The target is protein-L-isoaspartate O-methyltransferase from Pseudomonadota.

Target sequence: MNFEQARQNMVQSQALTEKVLNPFVLRALGEVRREDFAPEKVRTLAYTEMHIPFGADPSQVMLTSAQDGWFLQASHIEDSDRILEIGTGTGYLTTLLARLGASVDSIEIDAGLAKAATERLKKAGVENATVHVGDALAPLKIAGPFNVIIVSGSMVEPPAHLLDLLADGGRLLVCMGTPPILHLRVFIRYGQQLDAFDVHEMRVPRLIGVKEPKPFEF

Starting minibinder sequence: MSRWADEEVEEIFEEMEEEYGEGIRESVESLAKVDPRAKALYMRFLAIRDREYLREAIELARS

Computed backbone of the complex, before any changes:
């Protein structure tokens, strides 16, 4: 497998096709070795346009490269931004975020996955990212504010404690909606106000622990 | 400039410079760094490409 050629093909045939157009995002996608973050058994699938499983839970997948690109592009990361990521997974998106912002704090509910992602980040030379074990659906012990919060799964709605971590001008990105139609949504804080808008249709699994709303009970 | 421009955004700014004059991009981008209202308008424009959000950001920068 020629992974370098596959990576360049992914940028040209997947990211650009899905309207990931930002040169800094495309450069990061072309430079980070996605194959180094895929489980060994499925490493040859690293550049396939699919969700790539890395754990036993069906939601434990690497998103497509184009979906990761959309999180990066829509977040408008500046090189001074402090970033919070929910759902470290393998550490691939964590690595991309770390290339674009000043620092990344990343939350992973599975301690084994958190340890493995930490090791991959170290091996990749990432020095501005820290992985924490935690459940982001409950209040975190990490103090804000953050300029960017990325949720690398879908939710029914973001919990208030995550939105409360946003700096003024900060934004939280999460996929929301009713399956099968989900959209990447941007929440942006200004003062005491919170604005929200959808930017791209994309379907990703629910974050672990998310409960669907109950139907009306009699 | 800009870390967050692409070909379509460049074309829209060229149109706006014909209407508003040179320097409007720098004015909007500089304001967005310090005024969260301007940042929200600018981010909406960049995401959705609706010129009205950019026009509102330009008007905010000129006031």
């Amino acid at each position: 497998m020629n992974f370098e050629q596959a990576r360049q093909n992914m940028v040209q045939s997947q990211a650009l096709t899905e309207k990931v157009l930002n040169p800094f995002v495309l450069r990061a996608l072309g430079e980070v070795r996605r194959e180094d973050f895929a489980p060994e058994k499925v490493r040859t699938l690293a550049y396939t346009e699919m969700h790539i499983p890395f754990g036993a839970d069906p939601s434990q997948v690497m998103l497509t490269s184009a979906q990761d690109g959309w999180f990066l592009q829509a977040s408008h990361i500046e090189d001074s931004d402090r970033i919070l990521e929910i759902g470290t997974g393998t550490g691939y998106l964590t690595t991309l975020l770390a290339r674009l912002g000043a620092s990344v704090d990343s939350i992973e509910i599975d301690a084994g996955l958190a340890k493995a992602a930490t090791e991959r980040l170290k091996k990749a030379g990432v020095e501005n990212a820290t992985v924490h074990v935690g459940d982001a659906l409950a209040p975190l012990k990490i103090a804000g504010p953050f300029n960017v919060i990325i949720v690398s799964g879908s939710m029914v709605e973001p919990p208030a404690h995550l939105l409360d971590l946003l700096a003024d001008g900060g934004r939280l990105l999460v996929c929301m909606g009713t399956p099968p139609i989900l959209h990447l949504r941007v929440f942006i804080r200004y003062g005491q106000q919170l604005d929200a808008f959808d930017v791209h249709e994309m379907r990703v699994p629910r974050l672990i622990g998310v409960k669907e709303p109950k139907p009306f009970e009699f | 400039m800009s870390r967050w421009a692409d070909e379509e955004v460049e074309e829209i700014f060229e149109e706006m410079e014909e209407e508003y004059g040179e320097g409007i991009r720098e004015s909007v981008e500089s304001l967005a760094k310090v005024d969260p209202r301007a940042k929200a308008l600018y981010m909406r424009f960049l995401a959705i490409r609706d010129r009205e959000y950019l026009r509102e950001a330009i008007e905010l920068a000129r006031s």

Every structure and binding effect described here is a computed prediction, and nothing has been measured.

Q: With the starting design as the baseline, what does M43G+L46F do in the binder's third helix?

A: It gives a poorer predicted binder. In the baseline, Met43 lies against target His76, Arg171 and Ile188, and Leu46 also meets His76. The variant cannot be placed reliably on the target. Glycine removes a side chain and tends to loosen helices, while phenylalanine adds bulk, so either mutation could contribute.

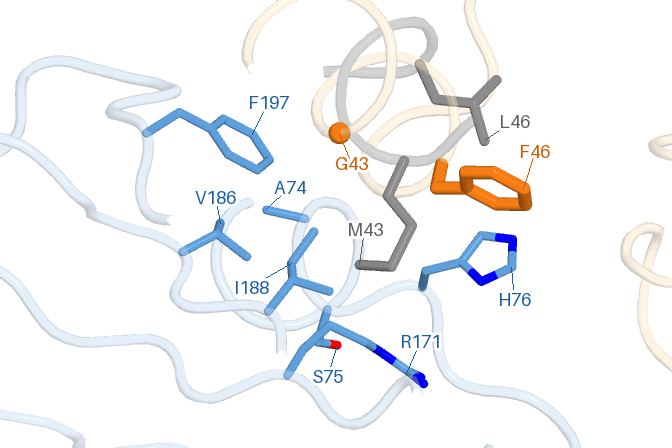
M43G+L46F near target His76, Arg171 and Ile188, with old side chains in gray, new ones in orange and target residues in blue. Dashes in these pictures mark polar contacts in a single prediction; only those that persist from model to model count as bonds in the text.

Q: What about R37V+L46I, two branched side chains in the same helix?

A: Predicted binding is about the same, so the baseline stays. Val37 rests against target Tyr190 as arginine did, suggesting that this contact needs no charge. Ile46 lets go of target His76, which binder Tyr42 now meets, and binder Met43 loses target Ile188.

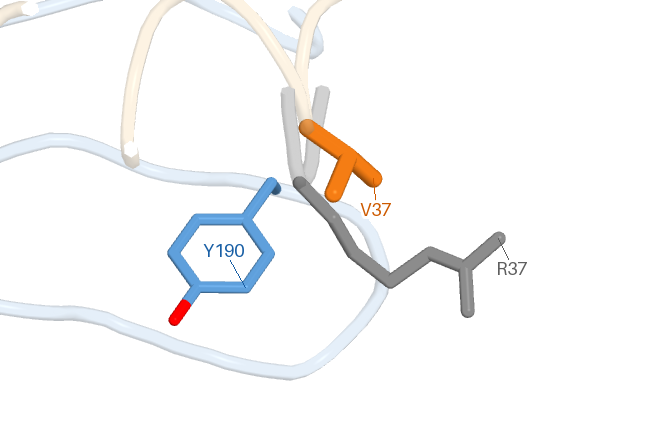
R37V beside target Tyr190.

Q: How does D6S+L46F fare, pairing a loop mutation with one in the helix?

A: The variant is a comparable predicted binder and is set aside. Ser6 gives up the aspartate's contact with target Leu21, while Phe46 stays against target His76. The ring is tolerated here, which turns suspicion toward the glycine in M43G+L46F.

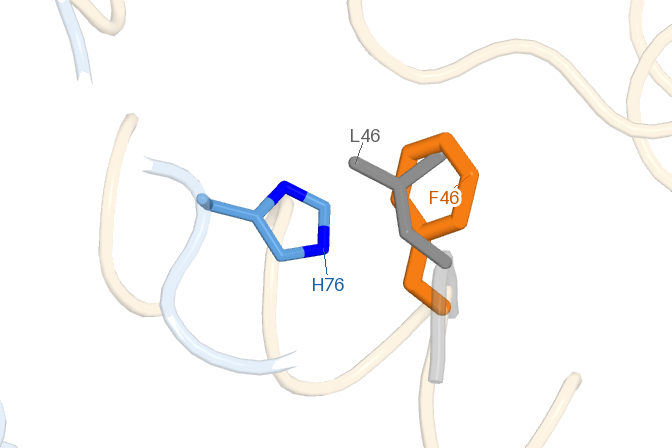
L46F beside target His76.

Q: Suppose the third helix carries K39R+M43K. What follows?

A: A poorer predicted binder results. Baseline Lys39 touches target Gly169 and sits near the positive charge of target Arg171, which Met43 also contacts. The variant has no dependable placement, but another positive charge in place of that nonpolar methionine is plausibly unwelcome.

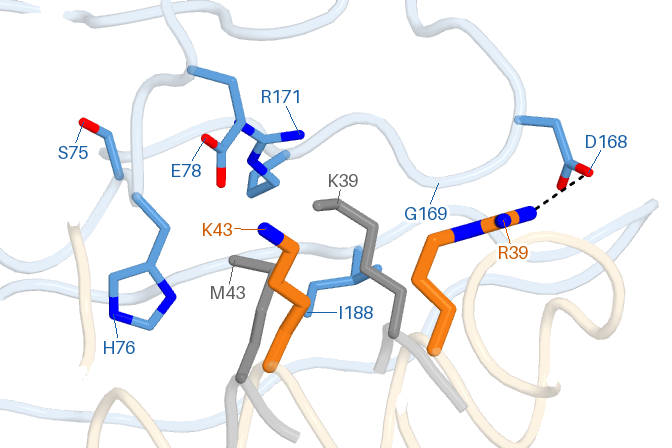
K39R+M43K with target His76, Gly169, Arg171 and Ile188.

Q: What happens when two neighbors change together, in M43Q+R44Y?

A: This is a far poorer predicted binder. Baseline Arg44 forms a salt bridge with target Asp195, hydrogen-bonds to the backbone of target Ala196 and lies along target Phe197. Tyrosine cannot supply that charge, and glutamine makes position 43 more polar. Both may matter, though the variant's position is too uncertain to show new contacts.

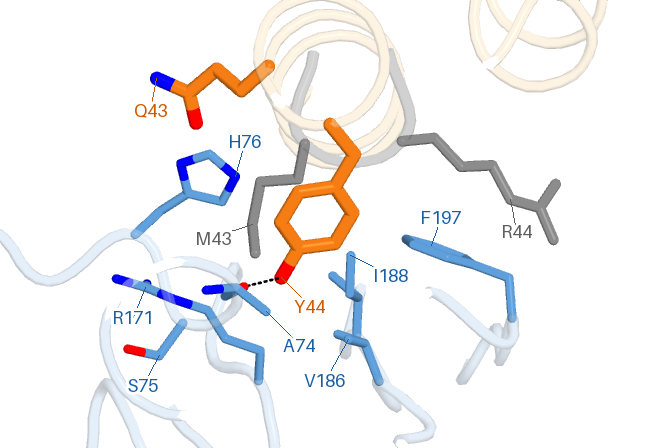
M43Q+R44Y among target His76, Arg171, Ile188 and Phe197.

Q: How does the binder's N-terminal loop take R3K+D6R?

A: It makes neither a better nor a poorer predicted binder, and the baseline stands. Arg3 hydrogen-bonds with target Asn22, Ile77 and Leu100 and touches Phe24, Glu78 and Asp79, whereas Lys3 only grazes target Lys19. Arg6 keeps target Leu21 despite the reversed charge. With other contacts reshuffling, Arg3 appears less important than it looks.

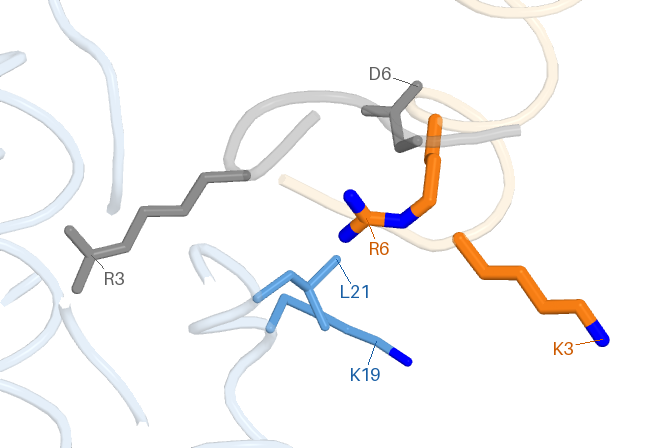
R3K+D6R near target Lys19 and Leu21, with the old binder laid onto the new pose.

Q: And R3A+A47E, which shortens one side chain and lengthens another?

A: Predicted binding hardly moves, and neither mutation is kept. Ala3 has no lasting contact with the target. In the third helix, Glu47 retains alanine's contacts with target Phe197 and Val199, reaches target Ala74 and hydrogen-bonds to target His76. Gains and losses may cancel, or both may be small.

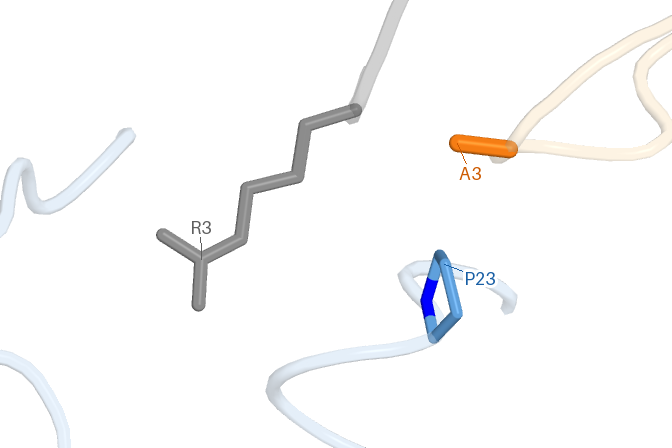
R3A near target Pro23, with the old binder superimposed on the new pose.

Q: Where does D6H+M43A leave the design?

A: It becomes a poorer predicted binder. Asp6 had touched target Leu21, and Met43 had spanned target His76, Arg171 and Ile188, but no trustworthy arrangement emerges for their replacements. Position 6 has tolerated other mutations, while every variant lacking Met43 has suffered. That suggests a need for its long nonpolar side chain, although it is never mutated alone.

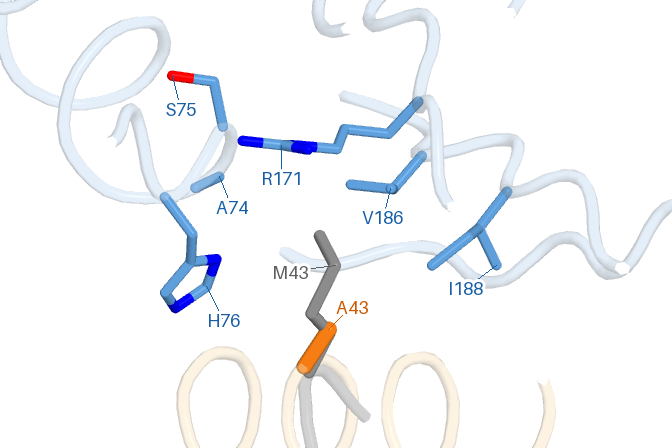
M43A near target His76, Arg171 and Ile188, with the variant laid onto the earlier design's pose.

Q: What would you expect from R3K+K39P?

A: The variant is a poorer predicted binder. Its placement is unresolved, so the fate of Arg3's hydrogen bonds and of Lys39's contact with target Gly169 is unknown. R3K was tolerated earlier. Proline lacks the backbone hydrogen that a helix uses for bonding, so it may distort the third helix.

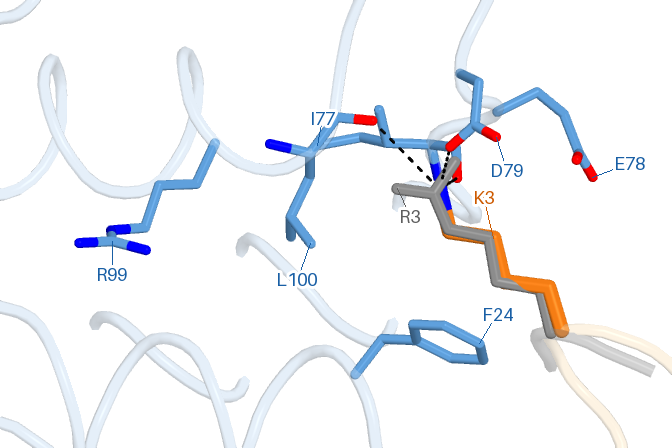
R3K with target Phe24, Ile77, Glu78 and Leu100.

Q: What comes of adding two aromatic rings with R3Y+A40F?

A: A better predicted binder comes of it, and this becomes the baseline. Tyr3 makes no persistent contact in place of arginine's. In the third helix, Phe40 keeps alanine's partners, target Ile188 and Tyr190, and extends to target Arg189 and Gln193. The binder shifts: its Lys33 meets target Glu78, its Lys39 hydrogen-bonds to the backbone of target His76, and its Ala47 leaves target Val199. Fuller coverage of the target's strand is a plausible reason, though the mutations are not separated.

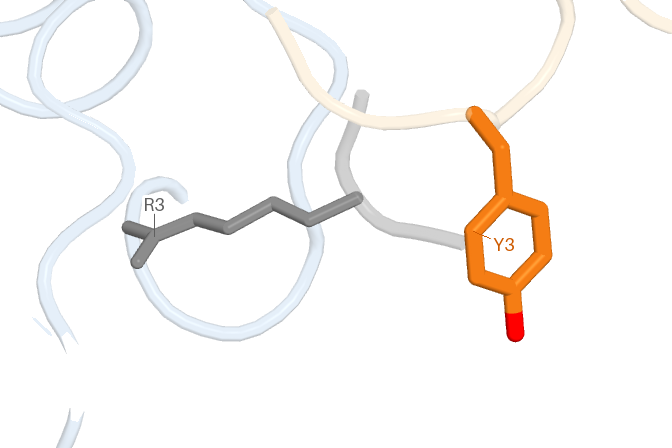
R3Y, with the old binder laid onto the new pose and no target residue near enough to draw.

Q: On this baseline, what is the effect of L46M+I48V in the third helix?

A: The pair yields a better predicted binder and is carried forward. Leu46 had only brushed target His76, while Met46 settles against it, as does binder Tyr42. Val48 gives up isoleucine's contact with target Phe197, and Phe40 loses target Arg189 and Gln193. A snugger fit around the histidine ring may outweigh such losses.

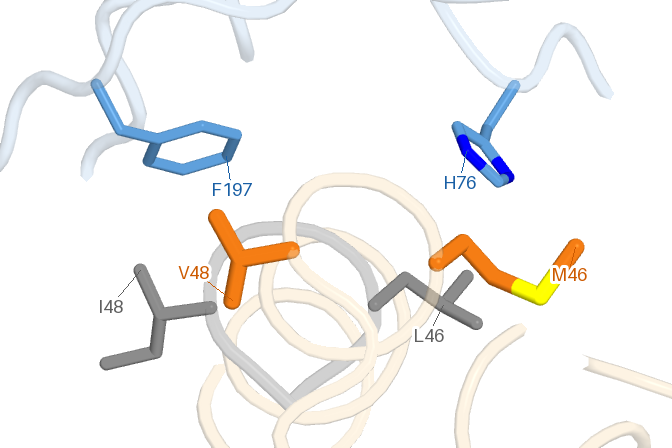
L46M+I48V with target His76 and Phe197.

Q: Does it matter if two lysines become arginines, in K33R+K39R?

A: Yes, the variant is a poorer predicted binder. Arg33, in the second helix, still touches target Glu78. Arg39 lies against target Gly169, Arg171 and Ile188 but lacks Lys39's salt bridge to Glu78 and hydrogen bond to the target's His76 backbone. Binder Phe40 also loses target Tyr190. Conserving charge need not conserve contacts, though which difference matters is unclear.

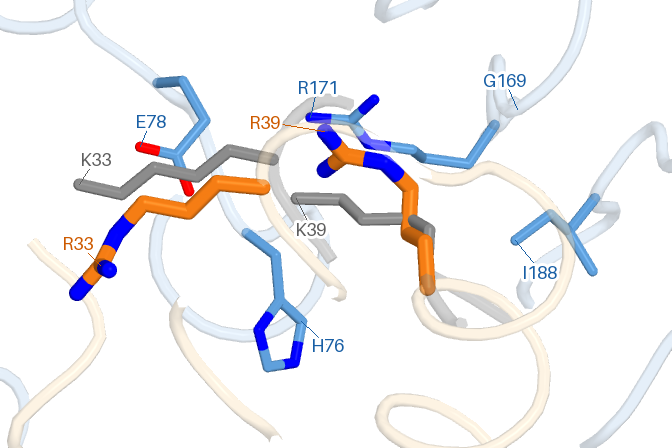
K33R+K39R with target His76, Glu78, Gly169 and Arg171.

Q: What if that second arginine comes with a loop mutation, as W4Y+K39R?

A: This too is a poorer predicted binder. Tyr4 keeps tryptophan's contacts with target Asn22 and Pro23 and adds target Leu21. Arg39 trades lysine's links to target His76 and Glu78 for a hydrogen bond to the target's Gly169 backbone. The cost could lie in that trade, the smaller ring or their combination.

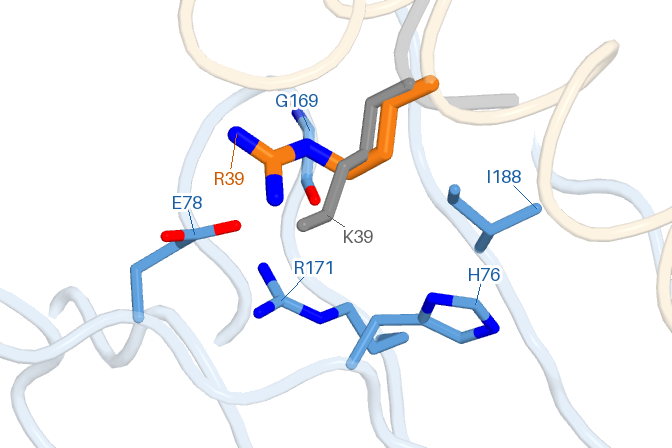
K39R among target His76, Glu78, Gly169, Arg171 and Ile188.

Q: How about D35E+V48T, in the loop before the third helix and in the helix itself?

A: The result is a better predicted binder and the new baseline. Neither position holds a stable contact with the target before or after, so the contacts do not explain the gain.

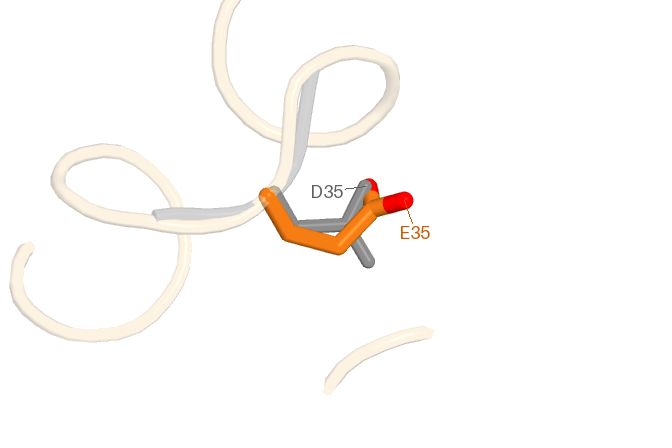
D35E, with no target residue close enough to be shown.

Q: What does D6Y+F40T do?

A: It produces a far poorer predicted binder. Baseline Asp6 touches target Leu21, and Phe40 covers target Ile188, Tyr190 and Asp195. The variant cannot be positioned with confidence. Threonine is small, polar and less suited to helices, so it may serve this patch badly, though Tyr6 could share the blame.

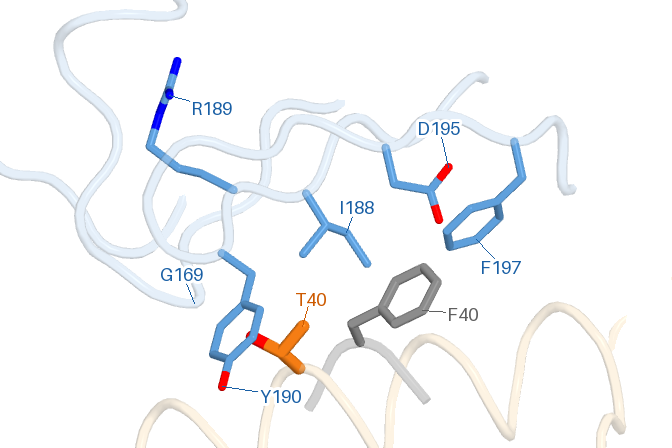
F40T facing target Ile188, Tyr190 and Asp195.

Q: And how does K39R+F40M compare with the baseline?

A: It is a better predicted binder, and both mutations are kept. Met40 preserves the ring's contacts with target Ile188, Tyr190 and Asp195. Arg39 gives up target His76 and Glu78, bonds to the target's Gly169 backbone and touches Ile188. Binder Met43 gains target Phe197, and binder Arg44 hydrogen-bonds to the target's Ala196 backbone. Since K39R also appears in poorer variants, its value probably depends on its neighbors, and a flexible methionine may let the helix seat more closely.

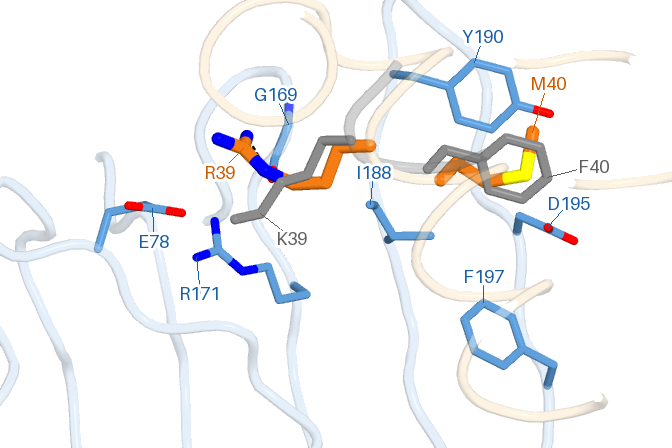
K39R+F40M with target Gly169, Arg171, Ile188, Tyr190 and Asp195.

Q: What happens when R39Q+Y42E makes the third helix more negative?

A: The design becomes a far poorer predicted binder. Gln39 keeps target Ile188 but loses the hydrogen bond to target Gly169. Glu42 scarcely reaches target His76, where tyrosine had rested, and binder Lys33 parts from target Glu78. Any relief from removing a positive charge near target Arg171 seems to be outweighed.

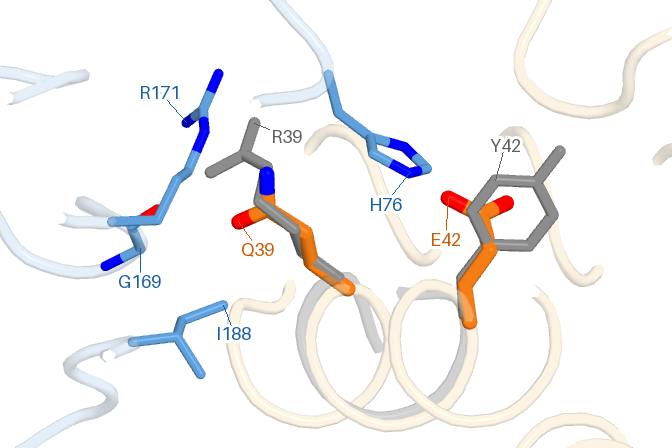
R39Q+Y42E with target His76, Gly169, Arg171 and Ile188.

Q: What if K33I+R37W replaces two charged side chains with hydrophobic ones?

A: That gives a far poorer predicted binder. Ile33 still meets target Glu78 and Trp37 still meets target Tyr190, while binder Trp4 loses target Gln73 and binder Met40 loses target Asp195. These modest differences hardly explain so large a drop. Losing positive charge near the target's acidic residues may contribute, although Val37 was tolerated in the starting design.

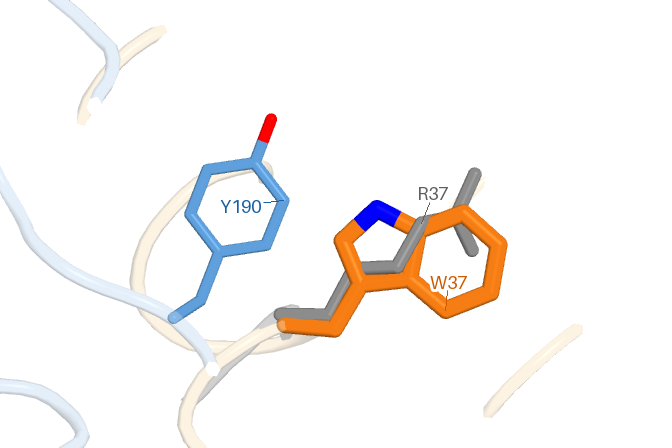
R37W beside target Tyr190.

The best design overall is the baseline reached with K39R+F40M. It differs from the start by R3Y+D35E+K39R+A40M+L46M+I48T and is a far better predicted binder, with a confidently modelled interface.

Final sequence: MSYWADEEVEEIFEEMEEEYGEGIRESVESLAKVEPRARMLYMRFMATRDREYLREAIELARS

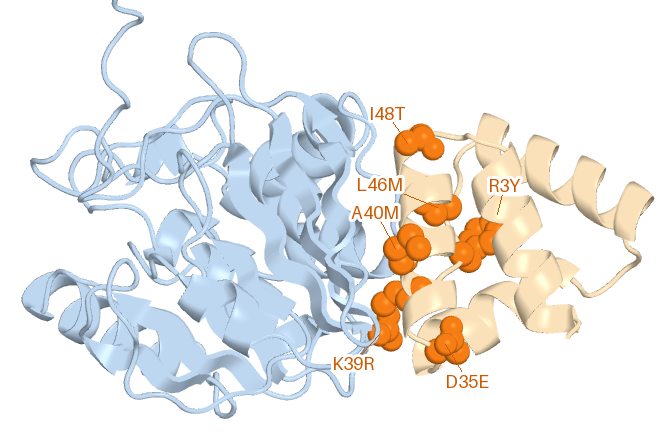
The final complex, with the target in pale blue, the binder in pale orange and side chains that differ from the start as orange spheres.

The predictions favor a binder whose third helix lays a largely nonpolar face across target His76 and the strands bearing target Val186, Ile188, Tyr190 and Phe197. They favor a large nonpolar residue at binder position 40, phenylalanine or, alongside Arg39, methionine. Met43 sits at the center, Tyr42 and Met46 lie against target His76, and binder Pro36 and Ala47 cover the ends of the patch.

Around that core, the predictions favor positive side chains: Arg44 paired with target Asp195, Lys33 near target Glu78, and lysine or arginine at position 39 bonding to the target's backbone. Binder positions 3 and 6 appear more forgiving. Because the mutations all come in pairs, the cautions are inferences, but the predictions argue against a short or polar residue at 43, threonine at 40, proline at 39, and combinations that strip positive charge from the rim of the interface.